Side-chain swaps in a nanobody against a putative heavy-metal chelation protein

The target is a bacterial putative heavy-metal chelation domain-containing protein: MSIMTEIRDMALSLAVDHPIPKIAGIVLPPFQPGEQECEDCRFMAMALEGGAAGLSYLLLPDDSADDYRRLSPQAFVGARPERYAEDFGGSDPVRNMLGLAAINAICQQVMRLTDGVPETAADSIGLMEIRDHDRVGMVGFFPPLFKYLHGSGAELVIVEKNPQLVDRYPNLPVTLDITQLKSCTKILCTSTTVLNGTLDEVLAQCRSAEHISVLGPTAGYFPDPLFARGVDVLGGRYVDDGFLLLKLIAEGKRWGGATRKLCFQKPR

The starting binder is a nanobody, numbered sequentially rather than by an antibody scheme: QVQLQESGGGLVQAGGSLRLSCAASGSIISLYIVTWYRQAPGKQREWVATMLSDGSTDYASSVEGRFTLSRDNAKNTVYLQMNSLKPEDTAVYYCNLYRLGLNYWGQGTQVTVSS

Folding the sequences together gives this model.
């Protein structure tokens, strides 16, 4: 069973066991294919009645642009978020985007109801405890990691899938070869690997790693399926005010103030 | 409501063995990450061993090779078999059940290893 299917099934089970409000609103920023400079501009959100909300990311191929633009935010109001969560793990990128937002909204509603939110967000990258002898594998690009490498003997390898990104960072150790993760002792992986369905492939290369972190704003669900796969830390964003979040995204403003860090650590 | 009870502690001579039990009620123990911790007086609580829901296990280096986790689903219980016990293993041992952001703790069971 894929990680996507397990996360979907977890959220649907939670929606059976807990009262989940209807969708109060959704925000869908403009989709600009090929634009890479403004990553914050590629987040959408779904808010439930009462203010719980879920982020998702516009990880869409160019040929999905028309399907995305045909979405009407008003059509979502009053629907149950489970209706969209059911689609997660399928082949449709727009349905996966919507499904993840719904999954995050459901999980964060349950976190509110059960007091299942971890205490004050920890420094997610600091929890990796990088030492001089470590070889750190980065899947995705995390500039904050560099301060933890400064003054240490730790090695870095950055695994990317896009050959054009190798040229963009000529002074960084970027590779297209995912098997370079096999020798890494510490792994930092973007949560977008859950959304694009590549996390299981990444984790298959990381079986000997001492520590695996999966980080990104779309990791707003419970960590249990990832802990079962050897992930030690899941870090994302908890939405404090879903209506403010929708407003800020709609206005093209920085939205971090509507959220706080969400950091789950595997029991050790 | 999920509850758990540790048992099996006691006084044992160095080199001896004990088996601790973590019995759950109100839910199925195989749904949880089950973790044993220990705390000696005046010291911080330390991790001992973890069993994931799929039954896979991991151990602290100080106990690896001497301690073994197992699970009996029919009794809804996880066991910690402790062999070759040392005076340094003397502590209160706590079982933790984790699922979906929630942690459940027992009251602990005392293990005392005399030389």

Every structure and binding effect described here is a computational prediction, not a measurement.

Is the binder mutant I33->L/L102->K expected to raise or lower affinity? It is expected to lower it sharply, so the starting design stays. I33 in CDR1 rests against target F227 and P267, while L102 in CDR3 only grazes target T114, D115 and G116. The mutant cannot be placed reliably on the target. Leucine branches differently from isoleucine and may fit that nonpolar patch less well, but either swap could be responsible.

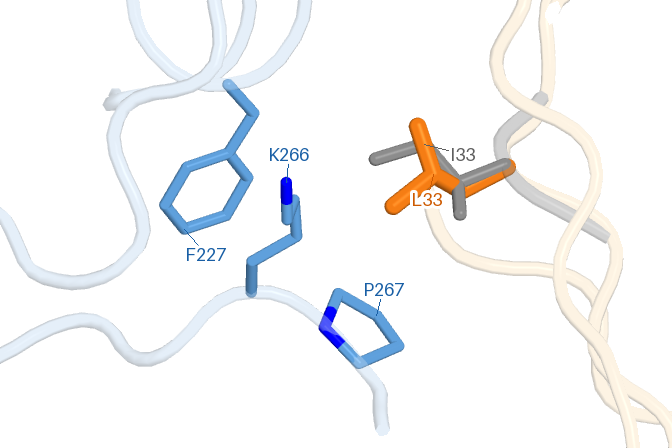
I33->L overlaid on the earlier pose near target F227, K266 and P267, with the old side chain gray, the new one orange and target residues blue. Dashes in these pictures mark polar contacts in a single prediction; a bond that most other predictions lack is treated as absent in the text.

Does I29->F/L102->K bind more tightly in the model than the best design so far? No, predicted binding is weaker, and neither swap is kept. Binder position 29, in CDR1, has no lasting target contact with either side chain. K102 goes beyond leucine's light touch, lying against target T114 and hydrogen bonding to its backbone. These contacts do not explain the decline.

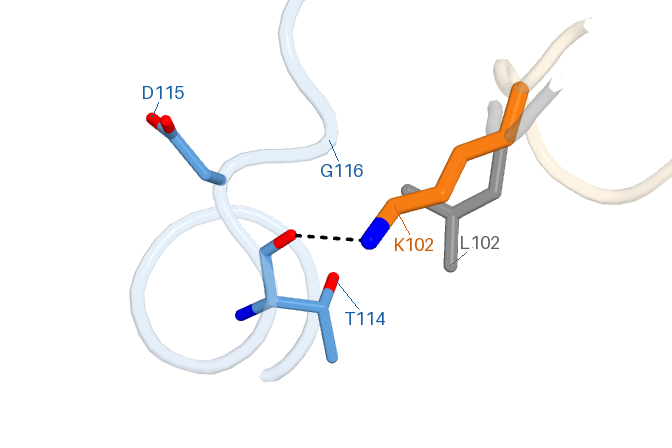
L102->K beside target T114, D115 and G116.

Does I33->L/L52->E undermine what the best design so far does well? Yes, it is predicted to undermine it badly, and the pair is dropped. Beforehand, I33 meets target F227 and P267, and L52 in CDR2 brushes target F227, A228 and K266. Afterward, no dependable binding arrangement emerges. Glutamate could in principle pair with the target lysine, but its charge may be costly beside the nonpolar residues, and L33 is again a suspect.

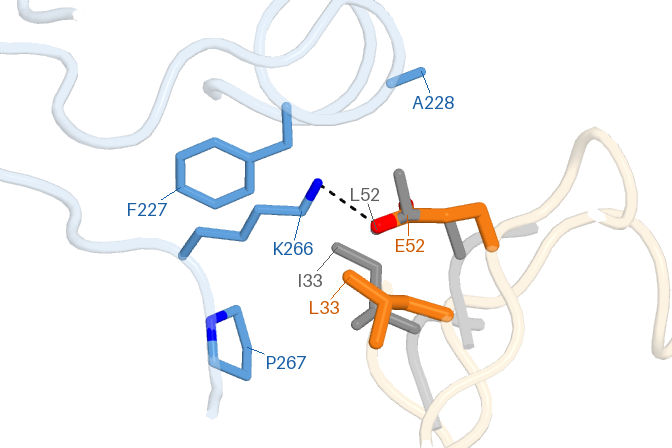
I33->L/L52->E with target F227, A228, K266 and P267.

Does T35->M/G101->Y improve recognition of the target? No, computed recognition is far worse, so the design is unchanged. T35 in CDR1 just reaches target P267, and G101 in CDR3 skims target G116, F222 and F264. Both swaps add bulk where small residues already approach the target. Crowding is plausible, though the mutant's placement is too uncertain to show it.

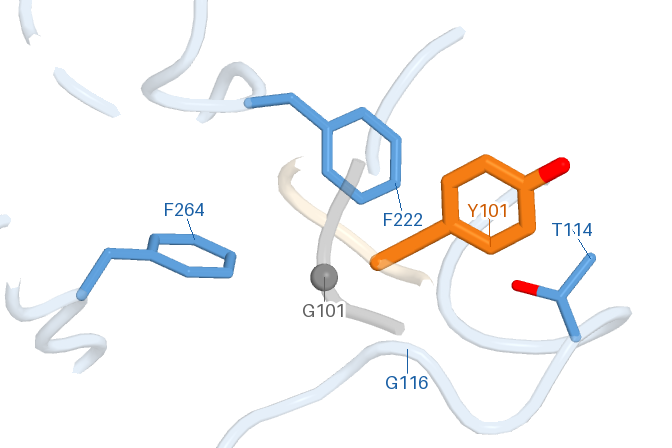
G101->Y overlaid on the earlier pose near target T114, G116, F222 and F264.

Is T35->W/Y98->K enhancing, neutral or detrimental for affinity? It is predicted to be strongly detrimental and is discarded. Y98 in CDR3 lies against target F227 and P267, and T35 lightly touches the same proline. Lysine replaces a broad ring with a flexible, charged chain, while tryptophan needs much more room than threonine. Either could explain why the model finds no convincing complex.

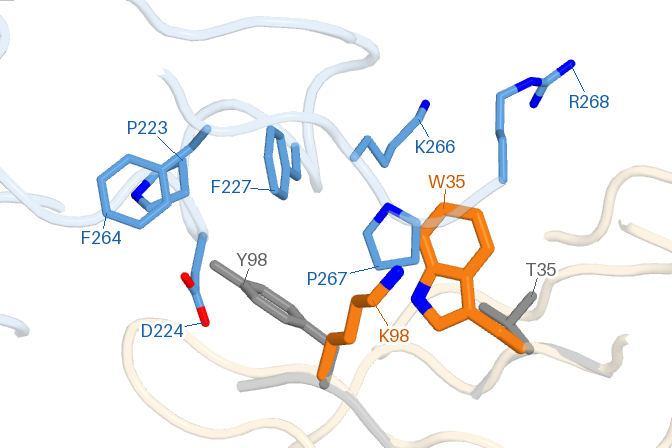
T35->W/Y98->K overlaid on the earlier pose, with target residues including D224, F227 and P267.

Is S53->P/L100->Y/N103->Q expected to enhance or reduce affinity? It is expected to enhance it, and this mutant becomes the best design so far. L100 in CDR3 sits against target M10, F222 and D224, with a backbone hydrogen bond to D224. Y100 keeps all of this and also reaches target L14, so the larger ring may cover this mostly hydrophobic patch better. Binder positions 53 in CDR2 and 103 in CDR3 make no persistent target contact before or after, but they could affect loop shape, so tyrosine cannot take sole credit.

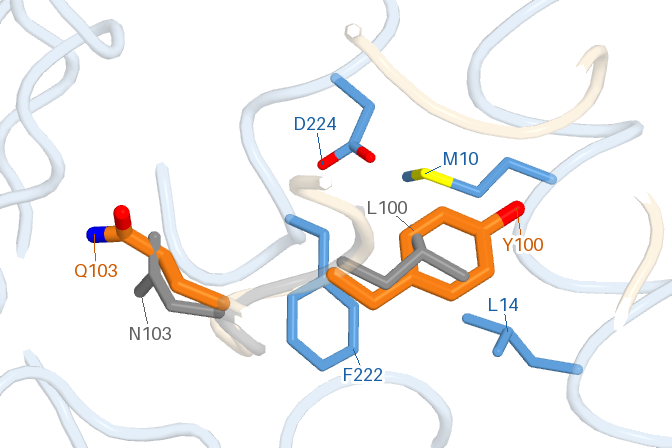
L100->Y/N103->Q with target M10, L14, F222 and D224.

Is D58->T/Y100->L/L102->K predicted to bind more tightly than the best design so far? No, predicted binding is much weaker, and none of the swaps is kept. D58 in CDR2 forms a salt bridge with target R268, which neutral threonine cannot replace. The mutant also gives up the ring that reaches target L14 and the leucine now resting on target G116. Its position on the target is unresolved, and the three effects cannot be separated.

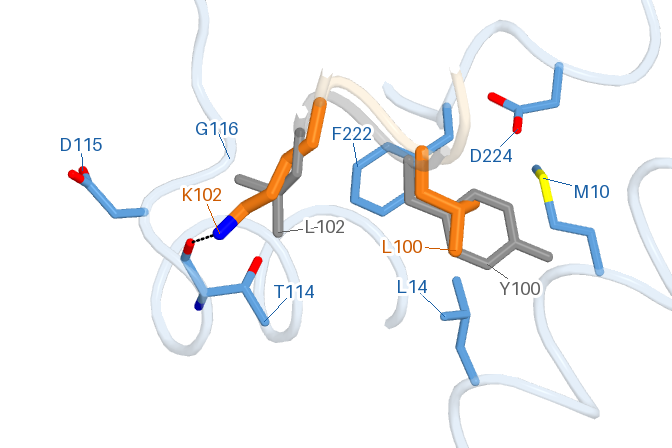
Y100->L/L102->K with target residues including M10, L14, T114, G116 and F222.

Does I33->L/P53->V/Y100->L undermine the best design so far? Yes, the model has it faring far worse, and it is set aside. L33 touches target F227 as I33 does, and binder position 53 still has no steady partner. L100 retains target M10, F222 and the backbone bond to D224, but loses L14. That fits a useful role for tyrosine's reach, although so modest a contact change hardly explains so large a drop.

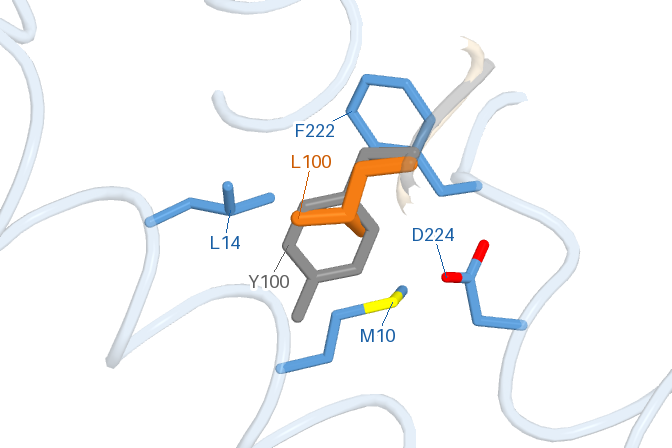
Y100->L beside target M10, L14, F222 and D224.

Does T35->N/Y98->T give better recognition of the target? No, predicted recognition falls steeply, and both swaps are left behind. Threonine is probably too short to replace the Y98 ring against target F227 and P267, and asparagine brings a more polar group to where T35 grazes that proline. No trustworthy arrangement is found, so the new contacts are unknown.

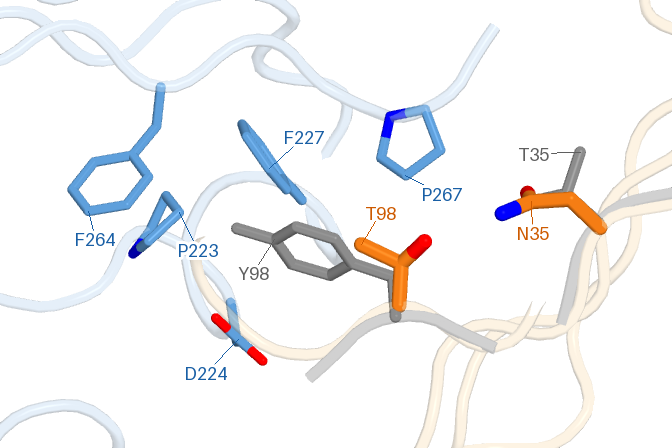
T35->N/Y98->T overlaid on the earlier pose, with target residues including P223, F227 and P267.

How does L52->T/D58->T/Y100->L rate for affinity: enhancing, neutral or detrimental? It is computed to be highly detrimental, so the best design so far stands. In that design, L52 leans on target A228, D58 pairs with target R268, and Y100 extends to target L14. The mutant has no well-defined placement, perhaps because shrinking two side chains and removing a charge weakens several separate footholds at once.

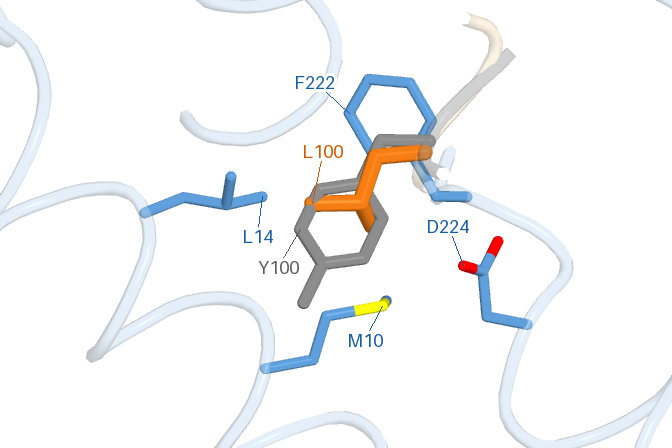
Y100->L with target M10, L14, F222 and D224.

Is Y98->F/Y100->I expected to strengthen or weaken binding? It is expected to weaken it greatly and is not adopted. Phenylalanine preserves the ring that meets target F227 and P267 but lacks the hydroxyl. Isoleucine puts a shorter, beta-branched side chain where Y100 spans target M10, L14, F222 and D224. With no reliable complex to inspect, it remains open whether F98 alone would be tolerated.

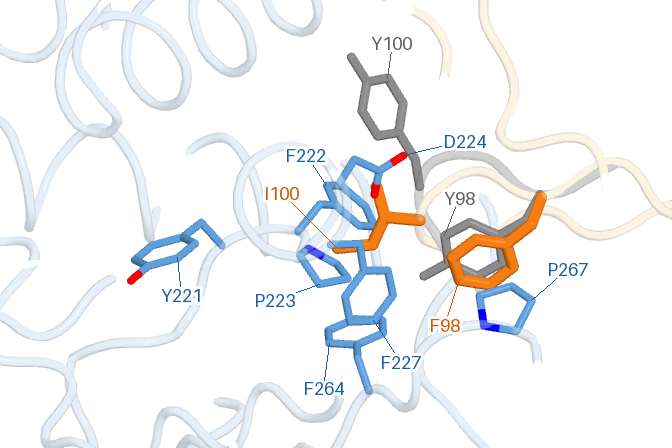
Y98->F/Y100->I overlaid on the earlier pose, with target residues including F222, D224, F227 and P267.

Does the model have D58->W/L102->S binding more tightly than the best design so far? No, modelled binding is far weaker, and the pair is rejected. Tryptophan removes the charge that pairs with target R268, and serine offers less surface than leucine to target G116. The mutant finds no clear seat on the target. This again suggests that the salt bridge matters, though D58 is not changed alone.

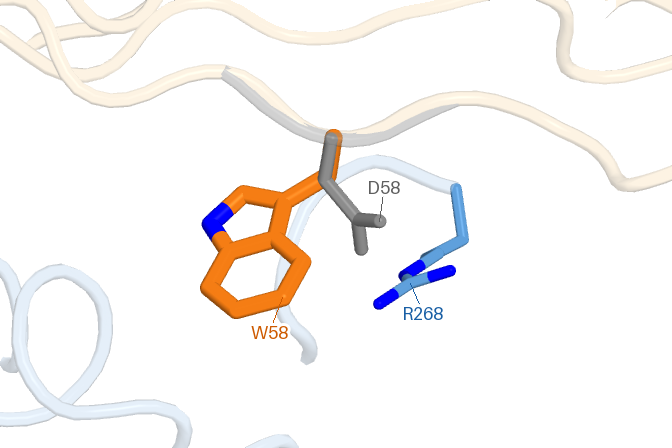
D58->W overlaid on the earlier pose beside target R268.

Does L52->Y/L102->K undermine what the best design so far does well? No, it is predicted to build on it, and both swaps are carried forward. Where L52 rests on target A228, Y52 also lies against F227 and hydrogen bonds to K266. A ring with a polar tip seems suited to this mixed surface. K102 trades leucine's contact with target G116 for packing against T114 and a hydrogen bond to its backbone. The same lysine appears in earlier losing mutants, so its partner swaps seem to matter, and its own contribution is unknown.

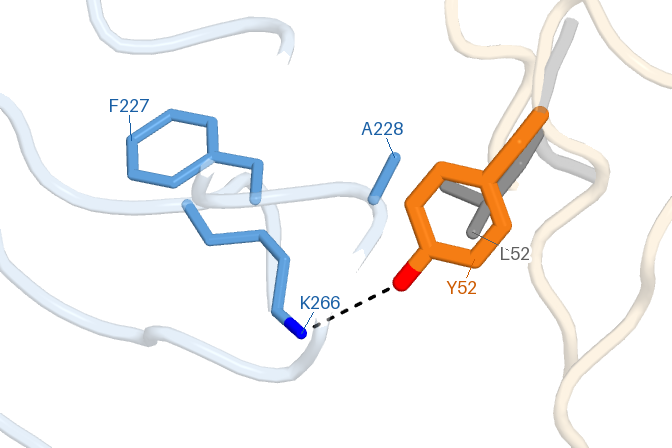
L52->Y beside target F227, A228 and K266.

Does Y52->W/G101->M confer improved recognition? No, predicted recognition worsens greatly, and neither swap is retained. W52 still touches target F227, A228 and K266 but loses the hydrogen bond to K266. M101 turns glycine's faint contacts into packing against target M111, G116, V117, P118, F222 and F264. Elsewhere, the salt bridge from binder D58 to target R268 disappears. The added bulk may shift the binder, gaining contact surface at the expense of polar pairings.

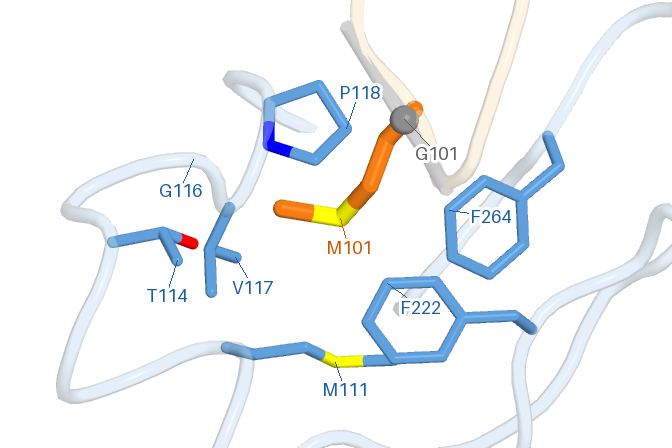
G101->M with target residues including M111, V117, P118, F222 and F264.

The best design overall, predicted to be far better than the start, carries L52->Y/S53->P/L100->Y/L102->K/N103->Q: QVQLQESGGGLVQAGGSLRLSCAASGSIISLYIVTWYRQAPGKQREWVATMYPDGSTDYASSVEGRFTLSRDNAKNTVYLQMNSLKPEDTAVYYCNLYRYGKQYWGQGTQVTVSS

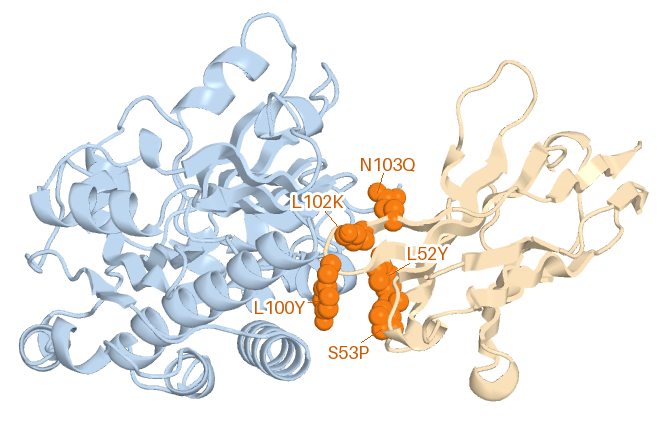
The whole final complex, with the target pale blue, the binder pale orange and side chains that differ from the start as orange spheres.

What does this target want from a binder? The predictions favor tyrosine at binder position 100 to span target M10, L14 and F222 while its backbone bonds to D224, at 98 to cover target F227 and P267, and at 52 to meet target F227 and A228 and bond to K266. They favor keeping binder I33 against target F227, and the acidic D58 paired with target R268, which framework Y37 and W47 also contact. Binder K102 can engage the backbone of target T114, while binder P53 and Q103 have no evident contact role.

The predictions disfavor mutants that put leucine at binder position 33, remove the charge at 58, replace the tyrosines, or enlarge T35 or G101. Every mutant combines swaps, so these preferences are inferences. Together they favor extending existing contacts while preserving the salt bridge and hydrogen bonds.